# Minibinder design against a Shewanella thioredoxin domain-containing protein

Target sequence: MIRRGLMLGLWLFAGSLTAAPLLTAQSLDARAAIMAGQRWVSICWSLDCPACIRELGELKSLLPQIDRERLLLINTDADADREQEQEQLLAQLGLTALPQLSFADGQEQQGRFLLDPSWYGELPRTFFIDESGNWKGKSGLVEQQWLRQWLTQDEASKQTAQQ

Starting binder: SEEALEELGEAMRDYVFEELQKLSEEKREKFQALHRRAVNKAALKVVKNVKDPEARLKLITYVAMFIALEVLMKILEED

Predicted complex (target, then binder):
């Protein structure tokens, strides 16, 4: 009983390493805290968004050039029945090692609200987060050069890349 | 107790979520911006003063929850 409660409270993210843990206010705040003081990006995607899938397919060539912990993938399907299909797609694209969160089943509105209350849920959607925790959302495709520049131009990123 | 803190956290998150849905879009955006900046500052202070990674993350999680309530209360007082 104590192990089950601890597992739910502490290991939500660890117990779902191959399956994305759920997006909650707590899990989003935890991710933001890990990234505090650094530039990072969250990329929203859905199985029903061909442009998202094309954008994800292009990320693999970028990964050697950046700190992969700074890319958060957020699945917006909000459908627990599609979890295996989501995992298989990310595996085909070489992206399973990236940080991931997923909208809870049936809770698309809550997930959108946690990310950006003014966002209508259109995809592709990318959030750029600066060193102070300011979020800026962009709908539509994002060029790989822009992602790389955002993630590698701060002082902490430059120092990490030199080592 | 850990169970009491978990239940309090859940209740506070539910309360904040409900109240945010009642706010104008402008005030929800203000809440989110203020909360995110404050959590960022708090996380940097925790990293400076707490060395254990597990303790850092746990403390930040609780602090972020109380920051959300504090920011919400300030915005509600403006109404």
């Amino acid at each position: 009983m104590i192990r089950r409660g601890l597992m739910l409270g502490l290991w939500l993210f660890a117990g779902s390493l191959t399956a994305a843990p759920l997006l909650t206010a707590q899990s989003l705040d935890a991710r933001a805290a890990i990234m505090a003081g650094q530039r990072w990006v969250s990329i929203c995607w859905s199985l029903d968004c061909p442009a998202c899938i094309r954008e994800l397919g292009e990320l693999k060539s970028l990964l050697p050039q950046i700190d992969r912990e700074r890319l958060l993938l957020i699945n917006t399907d909000a459908d627990a029945d599609r979890e295996q299909e989501q995992e298989q797609l990310l595996a085909q694209l070489g992206l399973t090692a990236l940080p991931q969160l997923s909208f809870a089943d049936g809770q698309e509105q809550q997930g959108r609200f946690l990310l950006d209350p003014s966002w209508y849920g259109e995809l592709p959607r990318t959030f750029f987060i600066d060193e102070s925790g300011n979020w800026k959302g962009k709908s539509g495709l994002v060029e790989q050069q822009w992602l790389r520049q955002w993630l590698t131009q701060d002082e902490a990123s430059k120092q990490t890349a030199q080592q | 107790s850990e169970e009491a803190l978990e239940e309090l956290g859940e209740a506070m998150r539910d309360y904040v979520f409900e109240e945010l849905q009642k706010l104008s879009e402008e005030k929800r955006e203000k809440f989110q911006a203020l909360h995110r900046r404050a959590v960022n500052k708090a996380a940097l202070k925790v990293v400076k003063n707490v060395k254990d990674p597990e303790a850092r993350l746990k403390l930040i999680t609780y602090v972020a929850m109380f920051i959300a309530l504090e920011v919400l209360m300030k915005i509600l007082e403006e109404d």

All structures and binding changes here are computed predictions, not measurements.

## Around target Q26, A33 and F113

The first candidate is G9R/R13Y/E25L. Binder G9 has no stable contact, R13 hydrogen-bonds to target Q26, and E25 rests against target S118. When these mutations enter the starting design, predicted binding improves. Y13 lies against target A25 and Q26 and hydrogen-bonds to D29, L25 covers target P117 and S118, and R9 grazes target Q26. Binder H35 also gains a hydrogen bond to target D29. Added nonpolar and polar contacts probably both help, and all three mutations carry forward.

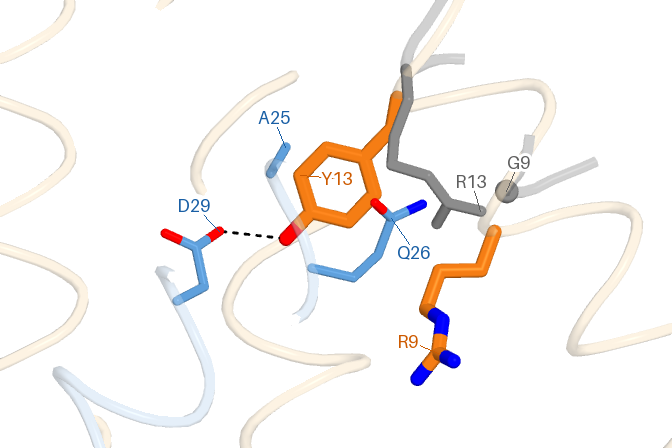
R13Y and G9R near target A25, Q26 and D29, with old side chains gray, new ones orange and target residues blue. The close-ups each come from a single predicted structure, whose polar contacts are dashed; the text goes by what most predictions agree on, which may be fewer bonds.

Next is F17Y/A43W/L57I/T61F. Binder F17 touches target Q110 and F113, while A43, L57 and T61 face target A30, A33 and I34. With these mutations, predicted binding comes out far weaker than for the best design so far. No reliable bound arrangement emerges, though large rings at 43 and 61 may crowd the target helix.

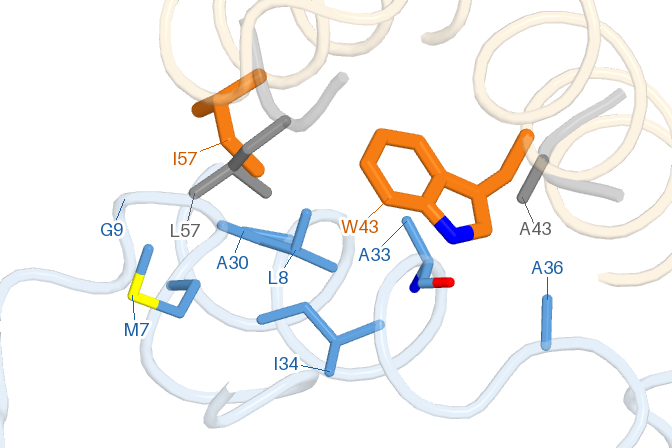
A43W and L57I with target residues including A30, A33 and I34.

F17Y/E29Q pairs the same tyrosine substitution with a change to binder E29, which hydrogen-bonds to target S118 but sits near the like-charged D116. Against the best design so far, the pair raises predicted affinity. Y17 reaches target A25, F113 and L114, and Q29 brushes target P117 and S118. Broader ring contact and relief of charge repulsion could each contribute. Both mutations are kept.

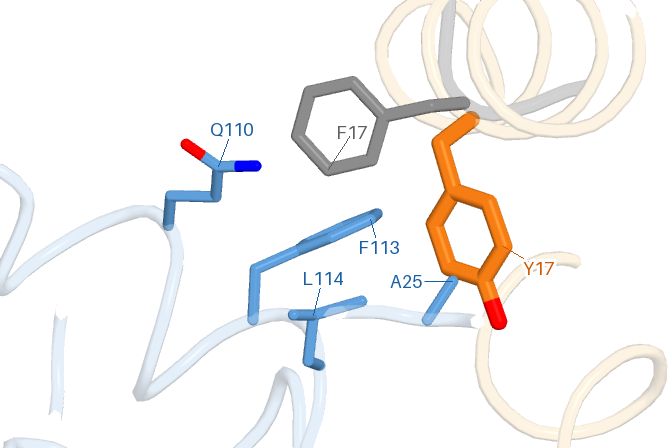
F17Y beside target A25, Q110, F113 and L114.

## Target D29 and the E131–W135 stretch

E10Y/Y13N/H35Y/N40F replaces binder E10, which skims target Q26, and Y13 and H35, both hydrogen-bonded to target D29. Binder N40 touches target A36, S132 and G133 and bonds to the E131 backbone. Put simply, the modelled binder sticks much less tightly. Its placement is uncertain, but disturbing both partners of target D29 is a plausible cause.

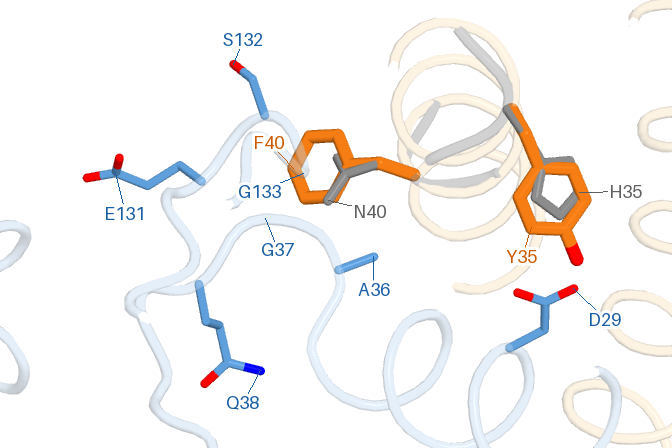
N40F and H35Y, overlaid on the earlier design's pose, near target D29, A36 and E131–G133.

R37W/L44F changes binder R37, hydrogen-bonded to target N134, and L44, seated against target A36 and G37. This candidate should bind far less avidly than the best design so far. W37 only grazes target S132, and F44 target A36. The N134 bond disappears, along with hydrogen bonds from binder H35 and N40, suggesting that the rings fit this edge poorly.

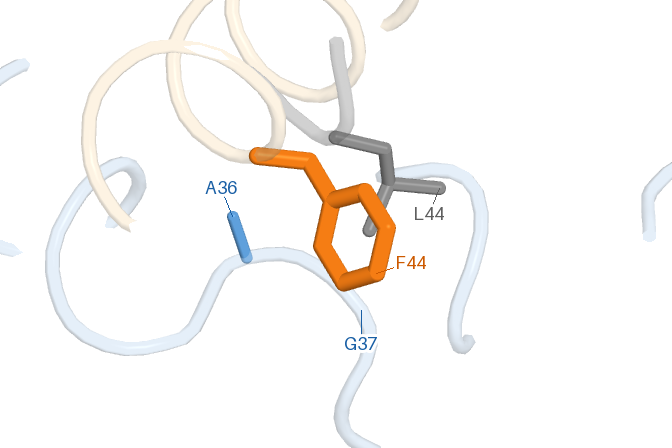
L44F beside target A36 and G37.

Y13F/R36K/N40H alters binder Y13 at target D29, N40 at the target's E131 backbone, and R36, which lies against target W135 and hydrogen-bonds to the L114 and L115 backbone. As a result, predicted affinity decreases sharply, and no dependable complex is obtained. Phenylalanine lacks tyrosine's hydroxyl and lysine cannot match arginine's spread of donors, so lost hydrogen bonds may be responsible.

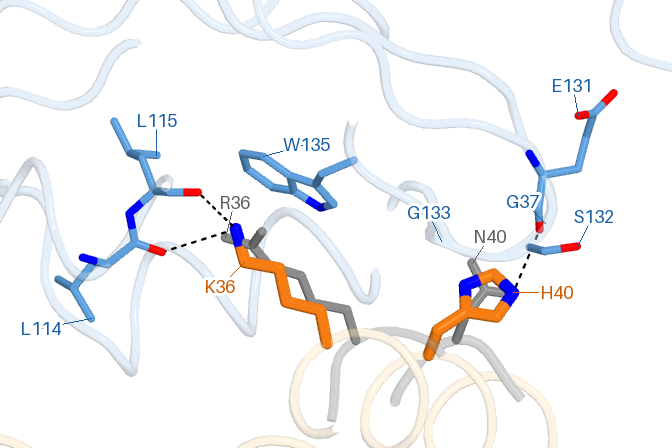
R36K and N40H near target L114, L115, E131–G133 and W135.

R28Q/A38L/N40V/T61A also changes N40. Binder R28 rests on target F113 and P117, A38 has no stable contact, and T61 skims target A30. When these mutations enter the best design so far, predicted binding improves. Q28 keeps arginine's partners, V40 sits against target A36 and S132, and L38 and A61 make no lasting contact. The E131 bond appears dispensable, and compact valine may suit that spot, though the contacts do not clearly explain the gain. All four carry forward.

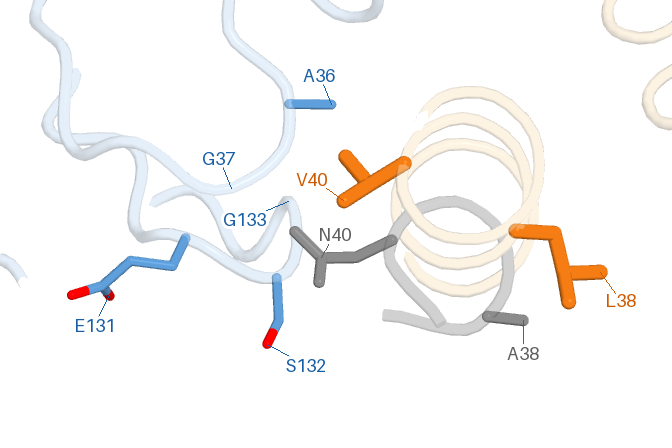
N40V and A38L near target A36, G37 and E131–G133.

## The rim and target A33

E3Q/E6D/L57R changes three binder residues that have no consistent target contact at this stage. With these mutations, predicted binding comes out about equal to the best design so far. The replacements also stay clear of the target, which probably explains the tie, and none is adopted.

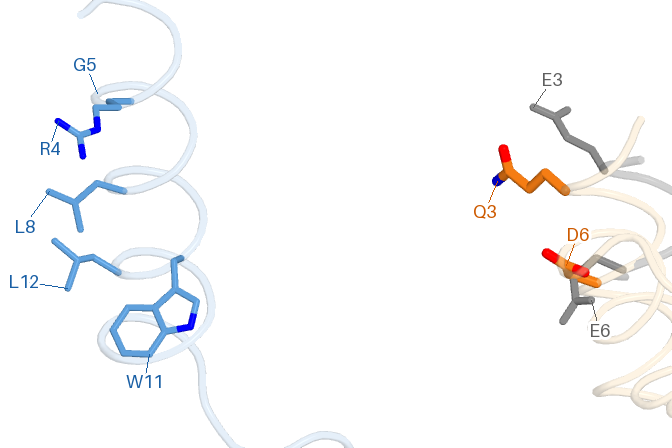
E3Q and E6D with target R4, G5, L8, W11 and L12.

E10Q/I60L modifies binder E10, at the fringe of target Q26, and I60, which lies on target A33. The pair keeps predicted affinity near baseline. Q10 hydrogen-bonds to target Q26 and L60 still covers A33, while binder L44 loses target G37. An exposed hydrogen bond may add little, since water competes for it. Neither mutation is retained.

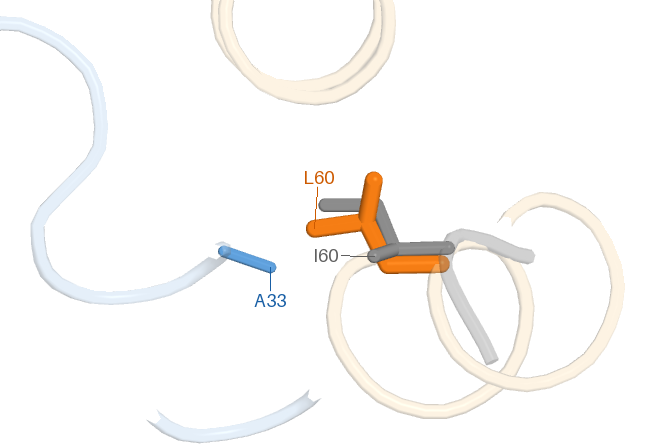
I60L beside target A33.

## The target's F113–L115 patch and its flanks

R36M/R37T/I60F replaces binder R36, bonded to the target's L114 and L115 backbone, R37, bonded to target N134, and I60, at target A33. This binder is predicted to stick much less tightly. M36 touches target L28 and W135, T37 brushes target S132–N134, and F60 meets target D29 and A33. The new packing apparently cannot replace the arginines' hydrogen bonds.

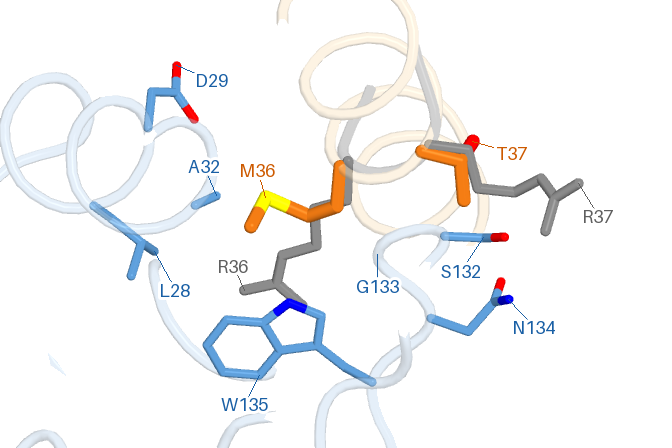
R36M and R37T near target L28, D29 and S132–W135.

In E10R/Y17R/L20H/L44I, binder Y17 and L20 both start against target F113, L44 against target A36 and G37, and E10 at the edge of target Q26. The candidate should bind far less avidly than the best design so far. Its position on the target is unresolved, but polar side chains at 17 and 20 likely suit the hydrophobic patch poorly.

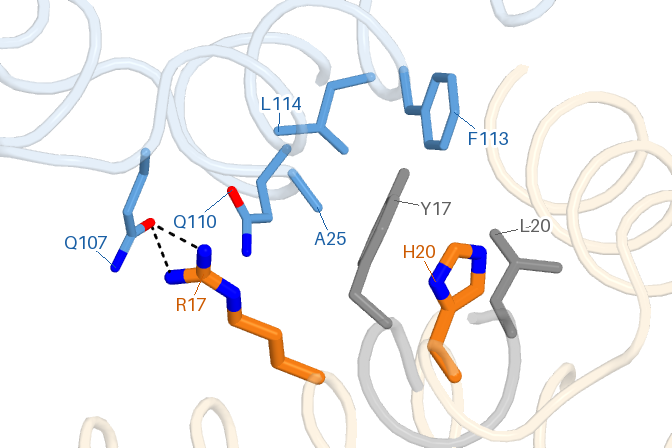
Y17R and L20H near target A25, Q110, F113 and L114.

R9I/H35K/R37L/A43W alters binder R9, which grazes target Q26, H35 and R37, which hydrogen-bond to target D29 and N134, and A43, which faces target A33. Predicted affinity decreases steeply as a result, with no trustworthy bound structure. Leucine's side chain cannot hydrogen-bond, and tryptophan may again be too large at 43, though neither is tested alone.

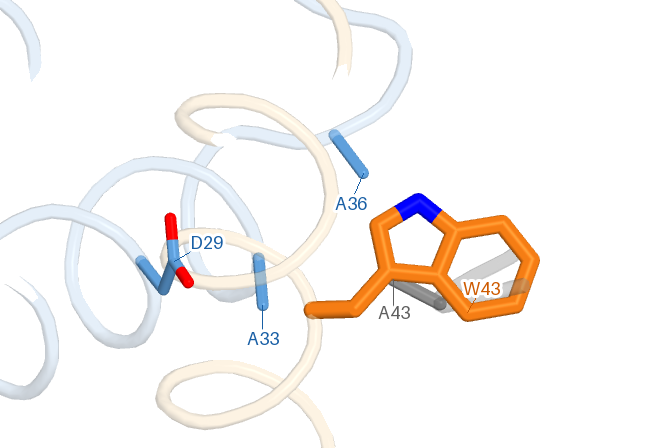
A43W, overlaid on the earlier design's pose, near target D29, A33 and A36.

R36Q/A64S changes binder R36, with its bonds to the target backbone, and A64, which touches target D29. When the pair is introduced, predicted binding declines. S64 keeps its contact and Q36 still meets target W135, but the bonds to L114 and L115 vanish. Together with the lysine and methionine candidates, this suggests that arginine's reach and multiple donors matter here.

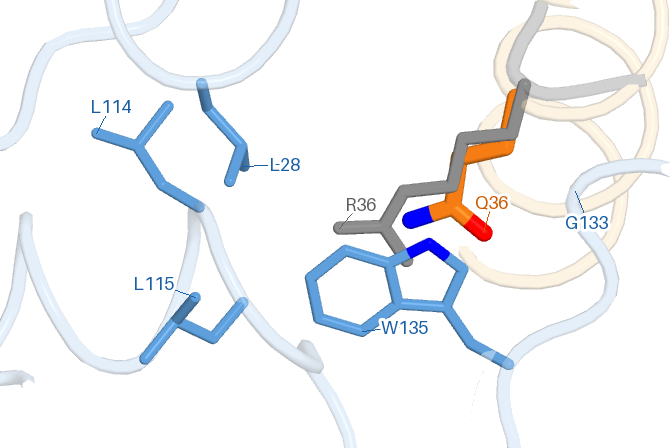
R36Q near target L28, L114, L115, G133 and W135.

R37Q/L44K/L57A replaces binder R37, bonded to target N134, L44, against target A36 and G37, and the noncontacting L57. Predicted binding comes out about level with the best design so far, which stays unchanged. Q37 preserves the N134 bond, K44 still touches target A36, and A57 remains out of contact. Position 37 thus seems to need hydrogen bonding more than charge.

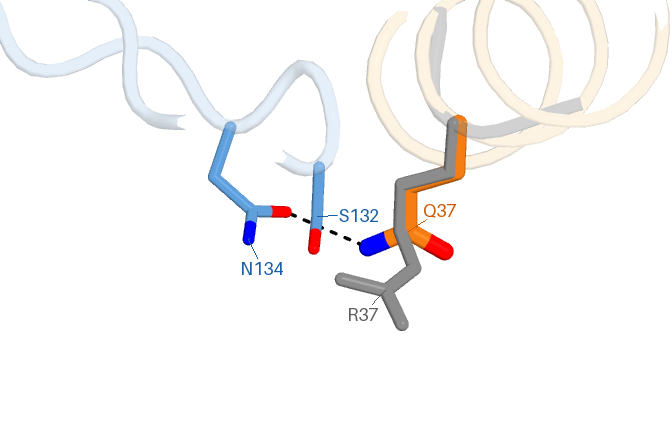
R37Q beside target S132 and N134.

Y13R/Q28R restores two starting residues. Binder Y13 contacts target A25, Q26 and D29, and Q28 contacts target F113 and P117. Relative to the best design so far, the pair lowers predicted affinity. R28 keeps the same partners, but R13 finds no stable contact, and binder Y17 slips off target A25 and L114. Binder Q32 also loses its bond to target L115. Removing the tyrosine is the likelier cause.

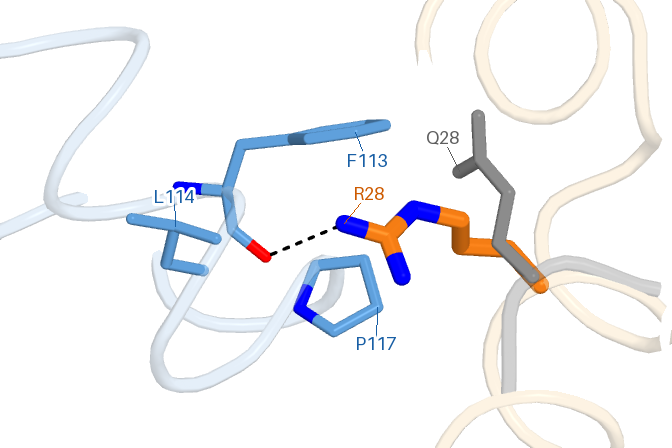
Q28R beside target F113, L114 and P117.

## What the target wants

The overall best design carries G9R/R13Y/F17Y/E25L/R28Q/E29Q/A38L/N40V/T61A and is predicted to bind far better than the start, with a confidently modelled interface.

Final sequence: SEEALEELREAMYDYVYEELQKLSLEKQQKFQALHRRLVVKAALKVVKNVKDPEARLKLIAYVAMFIALEVLMKILEED

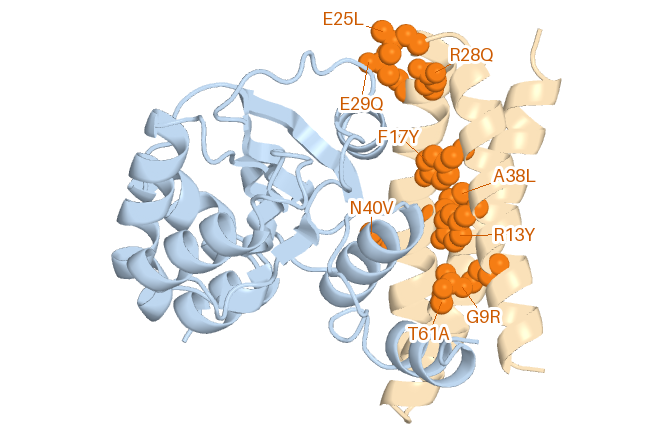
The final complex, with the target pale blue, the binder pale orange and side chains that differ from the start as orange spheres.

The predictions favor binder Y13 and H35 hydrogen-bonding to target D29, and Y17 and L20 covering the patch around target F113. Near target D116–S118, they favor leucine at binder position 25 and a neutral residue at 29. Binder Q32 and R36 should hold the target's L114 and L115 backbone, while position 37 needs a long polar side chain, arginine or glutamine, to reach target N134.

Along target A33–G37, modest side chains such as binder V40, A43 and I60 or L60 are preferred. Avoid rings at binder positions 37, 40, 43, 44, 60 and 61, and avoid replacing Y13 or R36. These preferences are inferred from mutations made in groups, so individual contributions remain uncertain.